# A nanobody against the strand and helix face of a hydrogenase maturation protease

The nanobody covered a patch of a hydrogenase maturation protease from a Bacteroidota bacterium where a β-strand lay beside a helix. The strand offered backbone hydrogen bonds, tyrosines and methionines offered hydrophobic packing, and polar residues lay around them.

Target sequence: MIAETNNNILVLGIGNEMLKDDGIGPKLVKKLQNFLPSENIDYMTSLLGGMETIEIMKGYDEVVIIDGIITDDGMPGTVYYMTYPLNMKTLHLSNAHDISFDMSVKLARRLNIPFPERIRIIAIEILEDREFGEELTEPLQERYGEIFSTIAGMVQESACCE

Starting nanobody: QVQLVESGGGLVQAGGSLRLSCAASGRTSSIYTMGWFRQAQGKEREFVATIFVSGGNTYYTNSVKGRFTISRDDATNTVYLQMNSLKPEDTAIYYCAAQTREDEIITINSPPKGYWGQGTQVTVSS

Predicted starting complex, target first:
């Protein structure tokens, strides 16, 4: 079935707004909620990934996760798009000590829990995720408008790019 | 293997228009995105516009939004950049880039590792 009739979309920003760039996901989601209100889209934030994320996602047709990522040679403010299953782990969807996001999704599907068929991940290259501060680092502040416009366009898209 | 050839660059007065073309050949059925990036002398290559092949969604850097339009001709595997209201700060070498579905992680607003054309010079005189 093509998902052109999805009426139950979750946009979920993961991170801590008190840790500089770690807060970019939640900051973007809060701005999107004000900019693109819709009866068909729930906007939520979460401090941490893992099992909390799985519980929040239950019952939605589609989920768009907005999270930070740090790569070896990525340019700060770069927006990456990927779909589950993931080839790259974002800051809050990676887990060295608990059940991974991938394993949790697979388990939910095996148990026939109502769970999204489409999981899209939008990741933003960040610089600093461990210093206290409510403000983004200067490179991310400078690109914030571009980042937001890009992500807003992706959220407005109701059908998957196949 | 994908090959990209840009054309349409040149010298134009401020306020003028140009249309750039990027023709794709080779394994074009694998192309997932095509985009335009530019590099002014002494600067790093920067994002201008990206189009998704499926669905046709477009994304622009803020400084060109409303002035530039990216579009695609499915029949010819050609992507265009219509540049209106050109400014001297638009002067740069413009590069076409493509990402394939084998690149399962798609870069939107920064230069990707994908396939690149040779570039075409755009010079906007004041």
């Amino acid at each position: 079935m093509i998902a052109e009739t999805n009426n139950n979309i979750l946009v979920l920003g993961i991170g801590n707004e008190m840790l500089k760039d770690d807060g970019i996901g939640p900051k973007l989601v809060k701005k999107l909620q004000n900019f693109l209100p819709s009866e068909n889209i729930d906007y939520m934030t979460s401090l941490l990934g893992g099992m909390e994320t799985i519980e929040i996602m239950k019952g939605y047709d589609e989920v768009v996760i907005i999270d930070g990522i740090i790569t070896d040679d990525g340019m700060p403010g770069t927006v990456y798009y990927m779909t589950y299953p993931l080839n790259m782990k974002t800051l809050h969807l990676s887990n060295a000590h608990d059940i991974s996001f991938d394993m949790s999704v697979k388990l939910a599907r095996r148990l026939n829990i109502p769970f999204p068929e489409r999981i899209r991940i939008i990741a933003i290259e960040i610089l600093e995720d461990r210093e206290f501060g409510e403000e983004l680092t200067e490179p991310l502040q400078e690109r914030y408008g571009e980042i937001f416009s890009t992500i807003a366009g992706m959220v407005q898209e109701s059908a998957c790019c196949e | 293997q994908v090959q990209l050839v840009e054309s349409g660059g040149g010298l134009v007065q401020a306020g003028g228009s140009l249309r750039l073309s990027c023709a794709a050949s080779g394994r074009t059925s694998s192309i997932y995105t095509m985009g335009w990036f530019r590099q002014a002398q002494g600067k790093e290559r920067e994002f201008v516009a990206t189009i998704f092949v499926s669905g046709g969604n477009t994304y622009y850097t803020n400084s060109v939004k409303g002035r530039f339009t990216i579009s695609r001709d499915d029949a010819t595997n050609t992507v265009y950049l219509q540049m209106n209201s050109l400014k001297p700060e638009d002067t740069a070498i413009y590069y076409c880039a493509a990402q394939t579905r084998e690149d399962e992680i798609i870069t939107i607003n920064s230069p990707p590792k994908g396939y690149w054309g040779q570039g075409t010079q755009v010079t906007v005189s004041s």

Numbering is sequential along each chain and follows no antibody scheme. At the start, the binder's CDR3 ran along the target strand, Gly77 to Met82, while CDR2 reached the helix around target Thr150, Gly153 and Met154. Structures and outcomes were computed rather than measured, with changes in binding reflecting how a structure prediction model rated each interface. Every substitution was made in the best nanobody so far, called the parent.

## 1. Y59H and I108R

With Y59H and I108R, the design scored far below the parent and could not be placed reliably on the target. Binder Tyr59 had rested on the target helix, and Ile108 had bridged target Val79, Tyr81, Thr150 and Met154. Burying a charge there was probably costly, although histidine may have contributed.

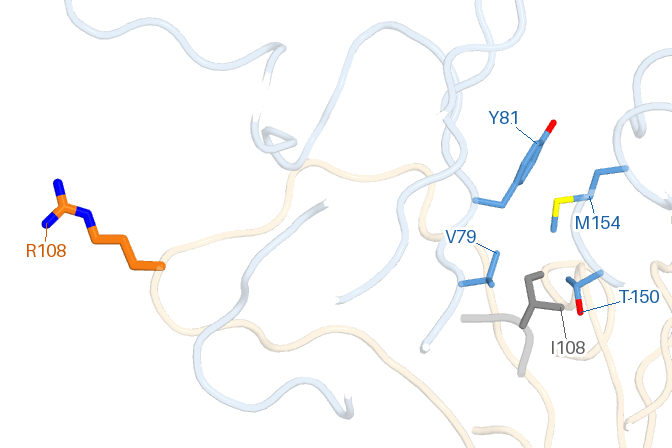
I108R is overlaid on the parent's pose near target Val79, Tyr81, Thr150 and Met154, with the old side chain gray, the new one orange and target residues blue. Throughout, dashed lines are the polar contacts of just the one model drawn; a bond that most other predictions lack is treated as absent in the text.

## 2. I106Q

I106Q decreased predicted affinity and left the binding mode uncertain. Binder Ile106 had paired its backbone with target Tyr81 and packed against that residue. Glutamine has the same backbone groups, so the loss likely came from its more polar, flexible side chain.

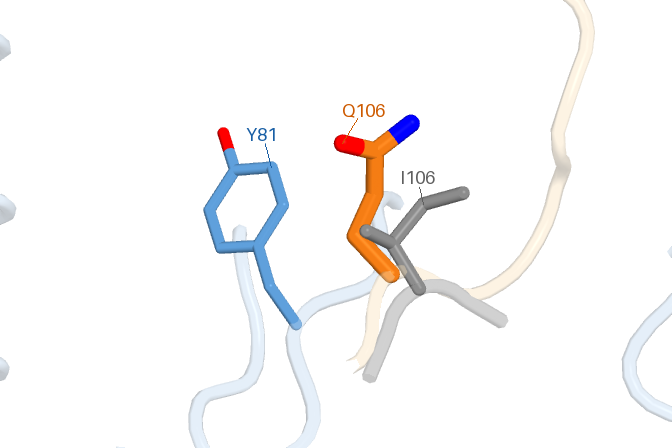
I106Q is shown beside target Tyr81.

## 3. N109G and S110N

Combining N109G with S110N lowered predicted affinity sharply, and no dependable pose emerged. Binder Asn109 had hydrogen-bonded to target Glu146 and the backbone of Gly77 and Val79, while binder Ser110 bonded to target Thr78 and Arg143. Glycine has no side chain to sustain such a network, though this pair did not separate the two effects.

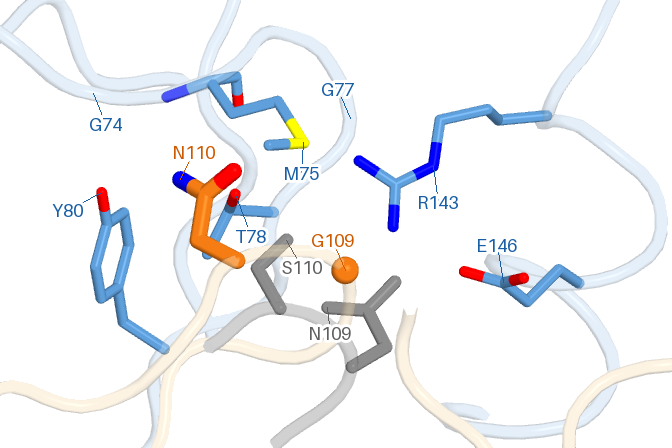
N109G and S110N are overlaid on the parent's pose near target Gly77, Thr78, Arg143 and Glu146.

## 4. F52Y and I106S

The design carrying F52Y and I106S scored far below the parent. Binder Phe52 and Ile106 had both leaned on target Tyr81, and their replacements could not be located with confidence. Serine removed much of the hydrophobic surface at 106, a plausible cause given design 2, but the new hydroxyl at 52 may also have mattered.

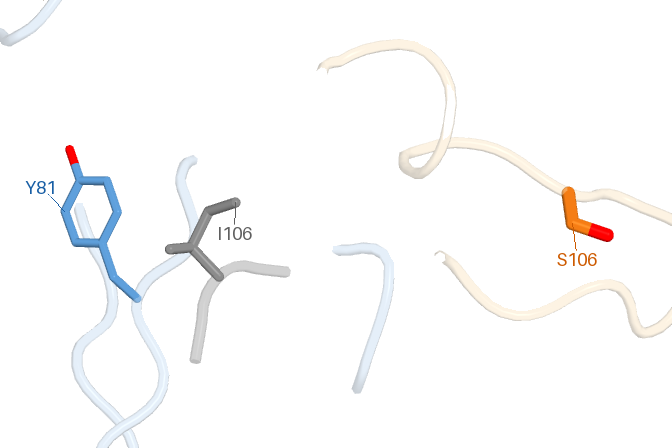
I106S is superimposed on the parent's pose beside target Tyr81.

## 5. N57G and I105V

N57G with I105V increased predicted affinity, and this design became the parent. Binder Gly57 gave up the asparagine's hydrogen bond to target Glu157. Val105 kept the packing on target Tyr80, Met82 and Met88 but no longer packed against Asn87. These losses did not explain the gain, which could have come from either substitution.

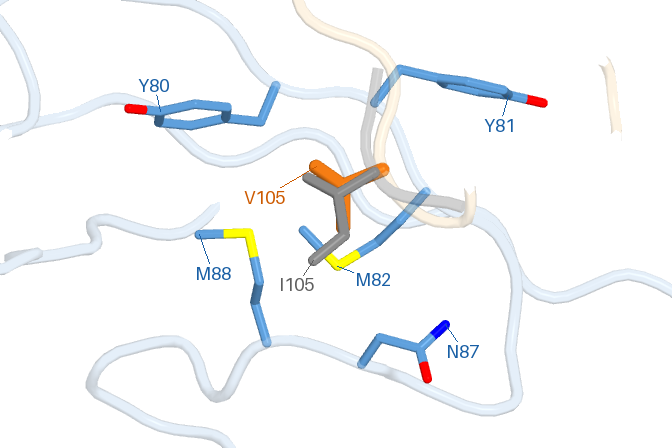
I105V is shown among target Tyr80, Met82, Asn87 and Met88.

## 6. F52K

F52K scored below the parent. Binder Phe52 had by now only grazed target Met154, whereas lysine formed a salt bridge with target Glu157. Elsewhere, binder Ile108 lost its packing on target Val79. The ion pair may not have repaid that loss and the cost of stripping water from the charges.

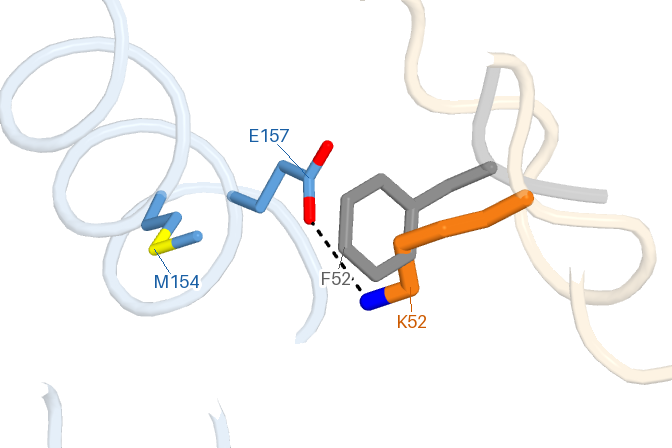
F52K is shown with target Met154 and Glu157.

## 7. G55A and Y59W

After G55A and Y59W, predicted affinity fell steeply and the pose was unresolved. Binder Gly55 had brushed target Glu157, and Tyr59 had lain on target Thr150 and Gly153. Tryptophan may have been too bulky against the helix, or alanine may have strained the CDR2 turn.

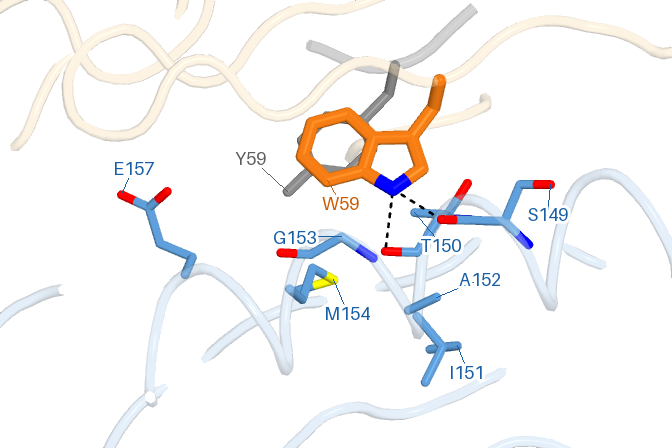
Y59W is shown by target Thr150, Gly153, Met154 and Glu157.

## 8. Y59F and I106W

Y59F and I106W together scored far above the parent, and both were carried forward. Binder Phe59 kept target Thr150 and Gly153 and added Met154 and Cys160. Trp106 retained the backbone bond and packing with target Tyr81 while reaching Met82. Binder Phe52 also gained target Cys160 and Cys161, and Ser110 recovered its bond to target Arg143. Broader hydrophobic packing probably helped, but neither substitution was tested alone.

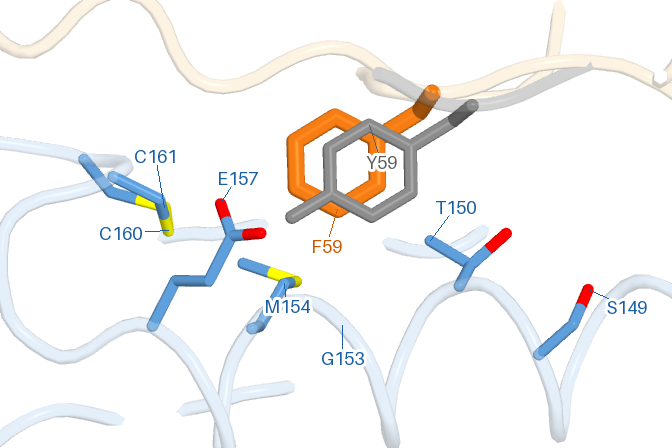
Y59F is shown with target Thr150, Gly153, Met154 and Cys160.

## 9. F59Y and V105I

The reversions F59Y and V105I greatly decreased predicted affinity. Binder Ile105 touched the same residues as valine. Tyr59 gained a hydrogen bond to target Glu157 but left Thr150 and Cys160. Binder Phe52 lost the target cysteines, and Thr61 its bond to target Glu146. The hydroxyl may have drawn the ring out of place, though isoleucine could share the blame.

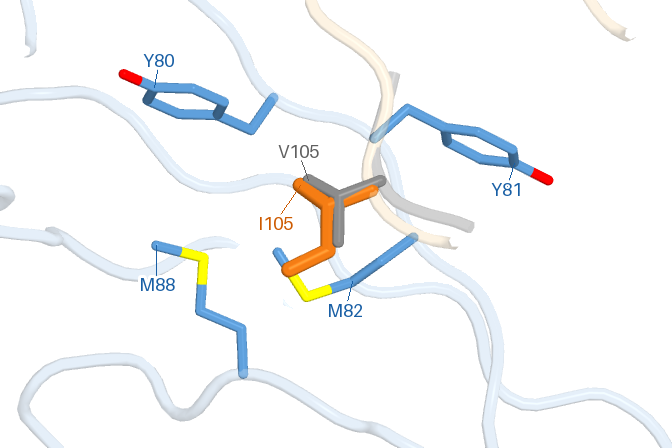
V105I is shown among target Tyr80, Tyr81, Met82 and Met88.

## 10. S110R and K113W

S110R plus K113W scored far below the parent, and the binder shifted. Its Arg110 found no stable partner in place of target Thr78 and Arg143. Trp113 traded lysine's salt bridge with target Asp73 for a hydrogen bond to Thr150. Binder Phe52 and Phe59 also lost packing, suggesting that the original polar contacts had helped orient the nanobody.

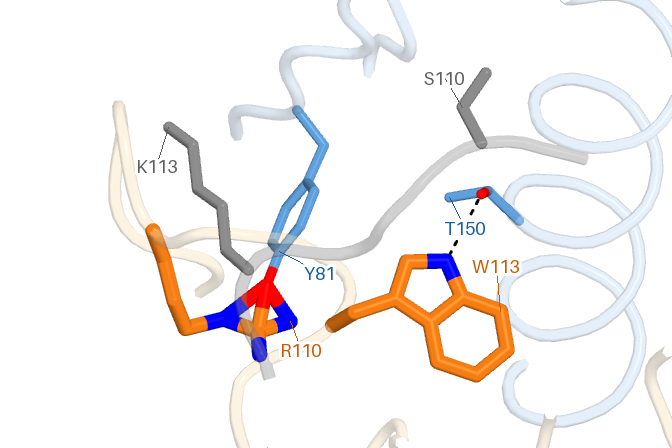
S110R and K113W are shown near target Tyr81 and Thr150, with the parent laid onto the new pose.

## 11. I108L

With I108L, predicted affinity decreased. Leucine preserved the backbone bond to target Val79 and the contact with Thr150, but its other packing moved from Val79 to Tyr81 and Met154. Binder Phe52 lost target Cys161. Isoleucine's β-branched shape perhaps fitted better between strand and helix.

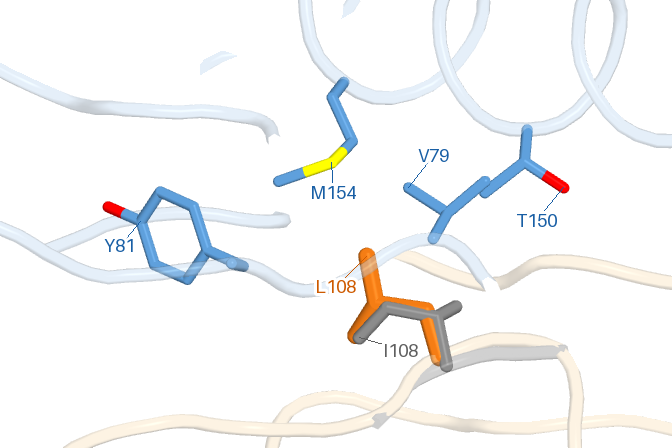
I108L is shown among target Val79, Tyr81, Thr150 and Met154.

## 12. T107A

T107A scored above the parent and was kept. Binder Thr107 had only skimmed target Thr78, Val79 and Tyr80, whereas alanine packed against Tyr80. Binder Gly57 and Arg101 gained hydrogen bonds to the backbone of target Cys160 and Glu162, respectively, although Ile108 lost its packing on target Val79. The smaller side chain may have let the loop settle more closely.

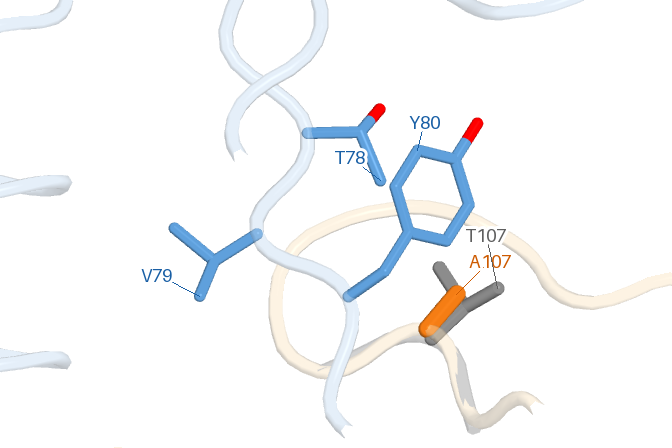
T107A is shown alongside target Thr78, Val79 and Tyr80.

## 13. N109Y and S110Y

Introducing N109Y and S110Y caused a large drop in predicted affinity and left no trustworthy pose. The small original side chains had hydrogen-bonded around target Thr78, Arg143 and Glu146. Tyrosine can also form such bonds, but its ring probably demanded too much room.

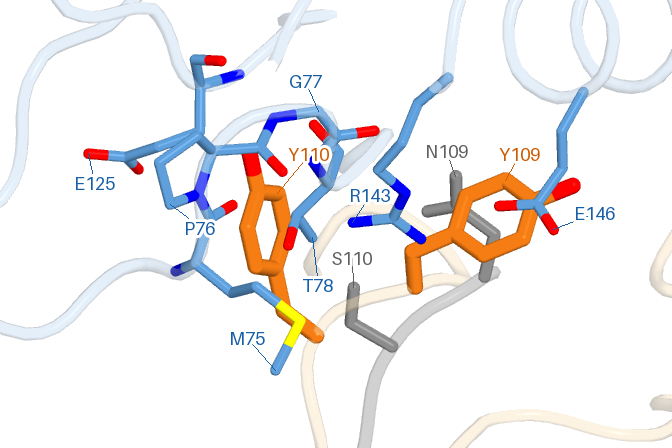
N109Y and S110Y are overlaid on the parent's pose near target Gly77, Thr78, Arg143 and Glu146.

## 14. V105P

V105P scored far below the parent. Proline still touched target Tyr80, Met82 and Met88, but binder Gly57, Arg101 and Glu104 lost their respective hydrogen bonds to target Cys160, Glu162 and Asn87. Its constrained backbone probably distorted the loop, with effects beyond its own site.

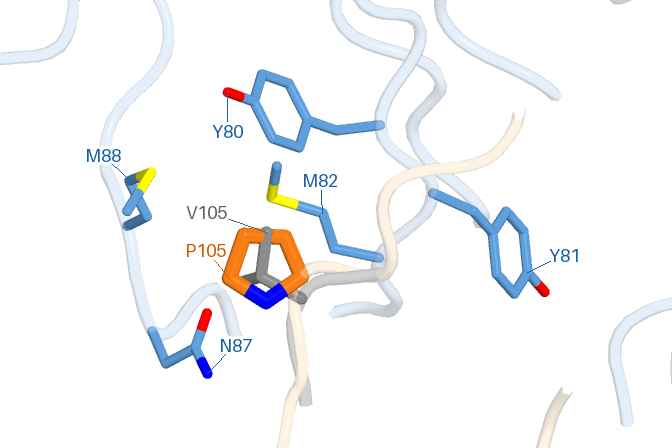
V105P is shown among target Tyr80, Met82, Asn87 and Met88.

## 15. N109G

On its own, N109G strongly decreased predicted affinity, and the binder had no well-defined placement. Removing this side chain was therefore damaging even with binder Ser110 intact. The likely cause was the loss of its bonds to target Gly77, Val79 and Glu146, perhaps compounded by glycine's flexibility.

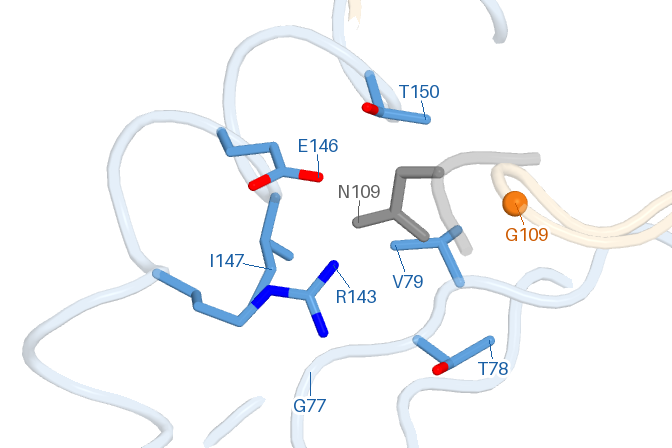
N109G is shown with target Gly77, Thr78, Val79, Arg143 and Glu146.

## 16. S54E and I108G

S54E and I108G put the design far below the parent, without a reliable pose. Binder Ser54 had made only glancing contact with target Glu162, while Ile108 had packed on target Tyr81 and Thr150. Glycine probably left a cavity, and the new glutamate may have repelled target Glu162.

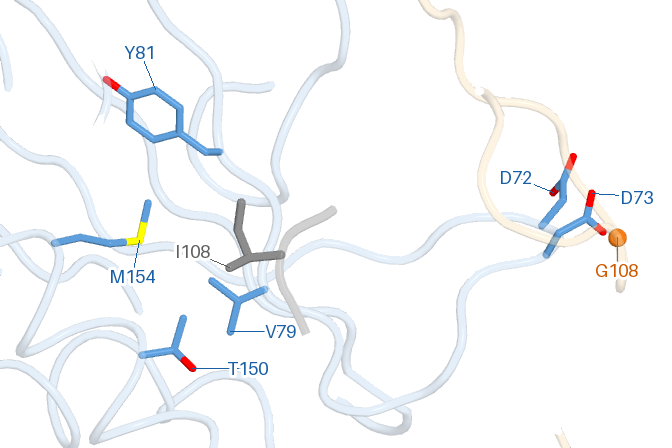
I108G is superimposed on the parent's pose near target Val79, Tyr81, Thr150 and Met154.

## 17. F59Y and W106I

F59Y with W106I reduced predicted affinity greatly, mirroring design 8. Binder Tyr59 kept target Met154 but lost Thr150 and Gly153. Ile106 held the backbone bond to target Tyr81 without packing on it or Met82, and binder Tyr32 and Phe52 lost target Cys161. Again the Phe59 and Trp106 pair appeared to support packing across the interface.

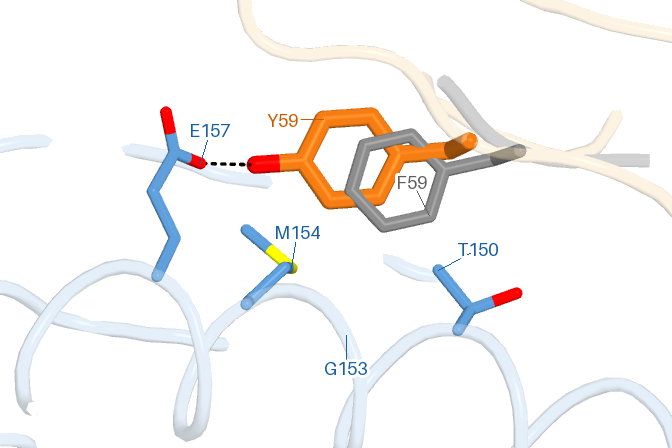
F59Y is shown by target Thr150, Gly153, Met154 and Glu157.

## 18. V105I and I108V

The design with V105I and I108V scored far below the parent, and its pose was uncertain. Binder Val105 had sat against target Tyr80, Met82 and Met88, and Ile108 against target Tyr81 and Thr150. Each side chain changed by just one carbon, hinting at a tight size requirement, but the contacts did not reveal at which site.

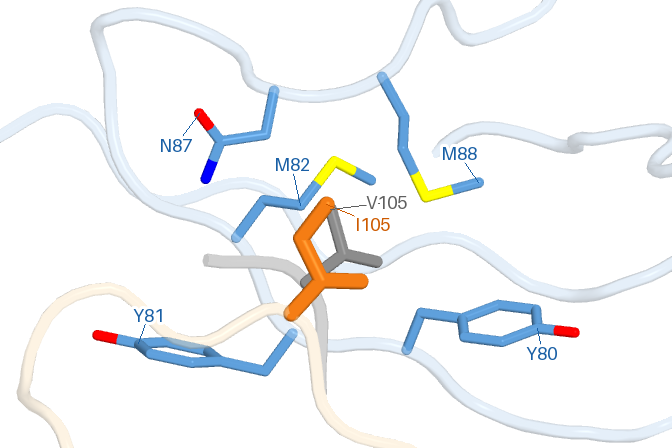
V105I is shown with target Tyr80, Met82, Asn87 and Met88.

## What the predictions favor

Design 12 was the best overall and scored far above the start, with a confidently predicted interface. It carried N57G, Y59F, I105V, I106W and T107A.

Final nanobody: QVQLVESGGGLVQAGGSLRLSCAASGRTSSIYTMGWFRQAQGKEREFVATIFVSGGGTFYTNSVKGRFTISRDDATNTVYLQMNSLKPEDTAIYYCAAQTREDEVWAINSPPKGYWGQGTQVTVSS

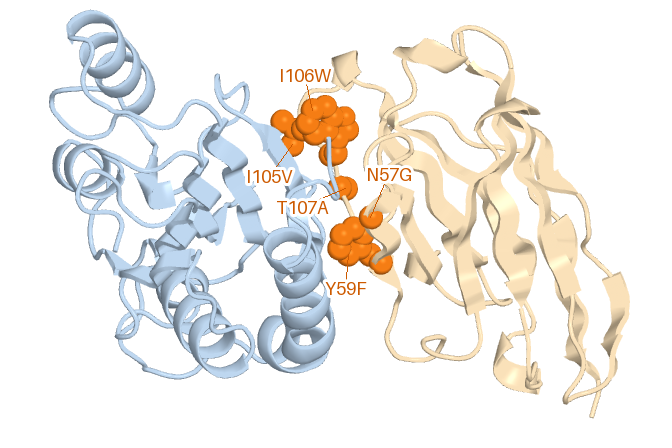
The whole final complex is shown with the target pale blue, the binder pale orange and side chains that differ from the start as orange spheres.

The predictions favored a CDR3 that paired with the target strand through the backbone at binder positions 106 and 108, with nonpolar side chains along that stretch. Val105 met target Tyr80, Met82 and Met88, Trp106 covered target Tyr81 and Met82, a small Ala107 sat on target Tyr80, and Ile108 spanned strand and helix. Beyond them, binder Asn109 and Ser110 supplied compact hydrogen-bonding groups, and Lys113 paired with target Asp73. In CDR2, the favored set was Phe59 on the helix, with Phe52 and Gly57 against the target's C-terminal tail. The preferences at 57, 59, 110 and 113, and for Val105 and Trp106 over isoleucine, rested on paired substitutions.

Single substitutions argued against lysine at binder position 52, proline at 105, glutamine at 106, leucine at 108 and glycine at 109. Paired ones also cautioned against a polar or larger ring at 59, a charged or smaller residue at 108, and bulk at 109 and 110. Overall, predicted affinity was highest with closely fitted hydrophobic side chains beside an undisturbed hydrogen-bond network.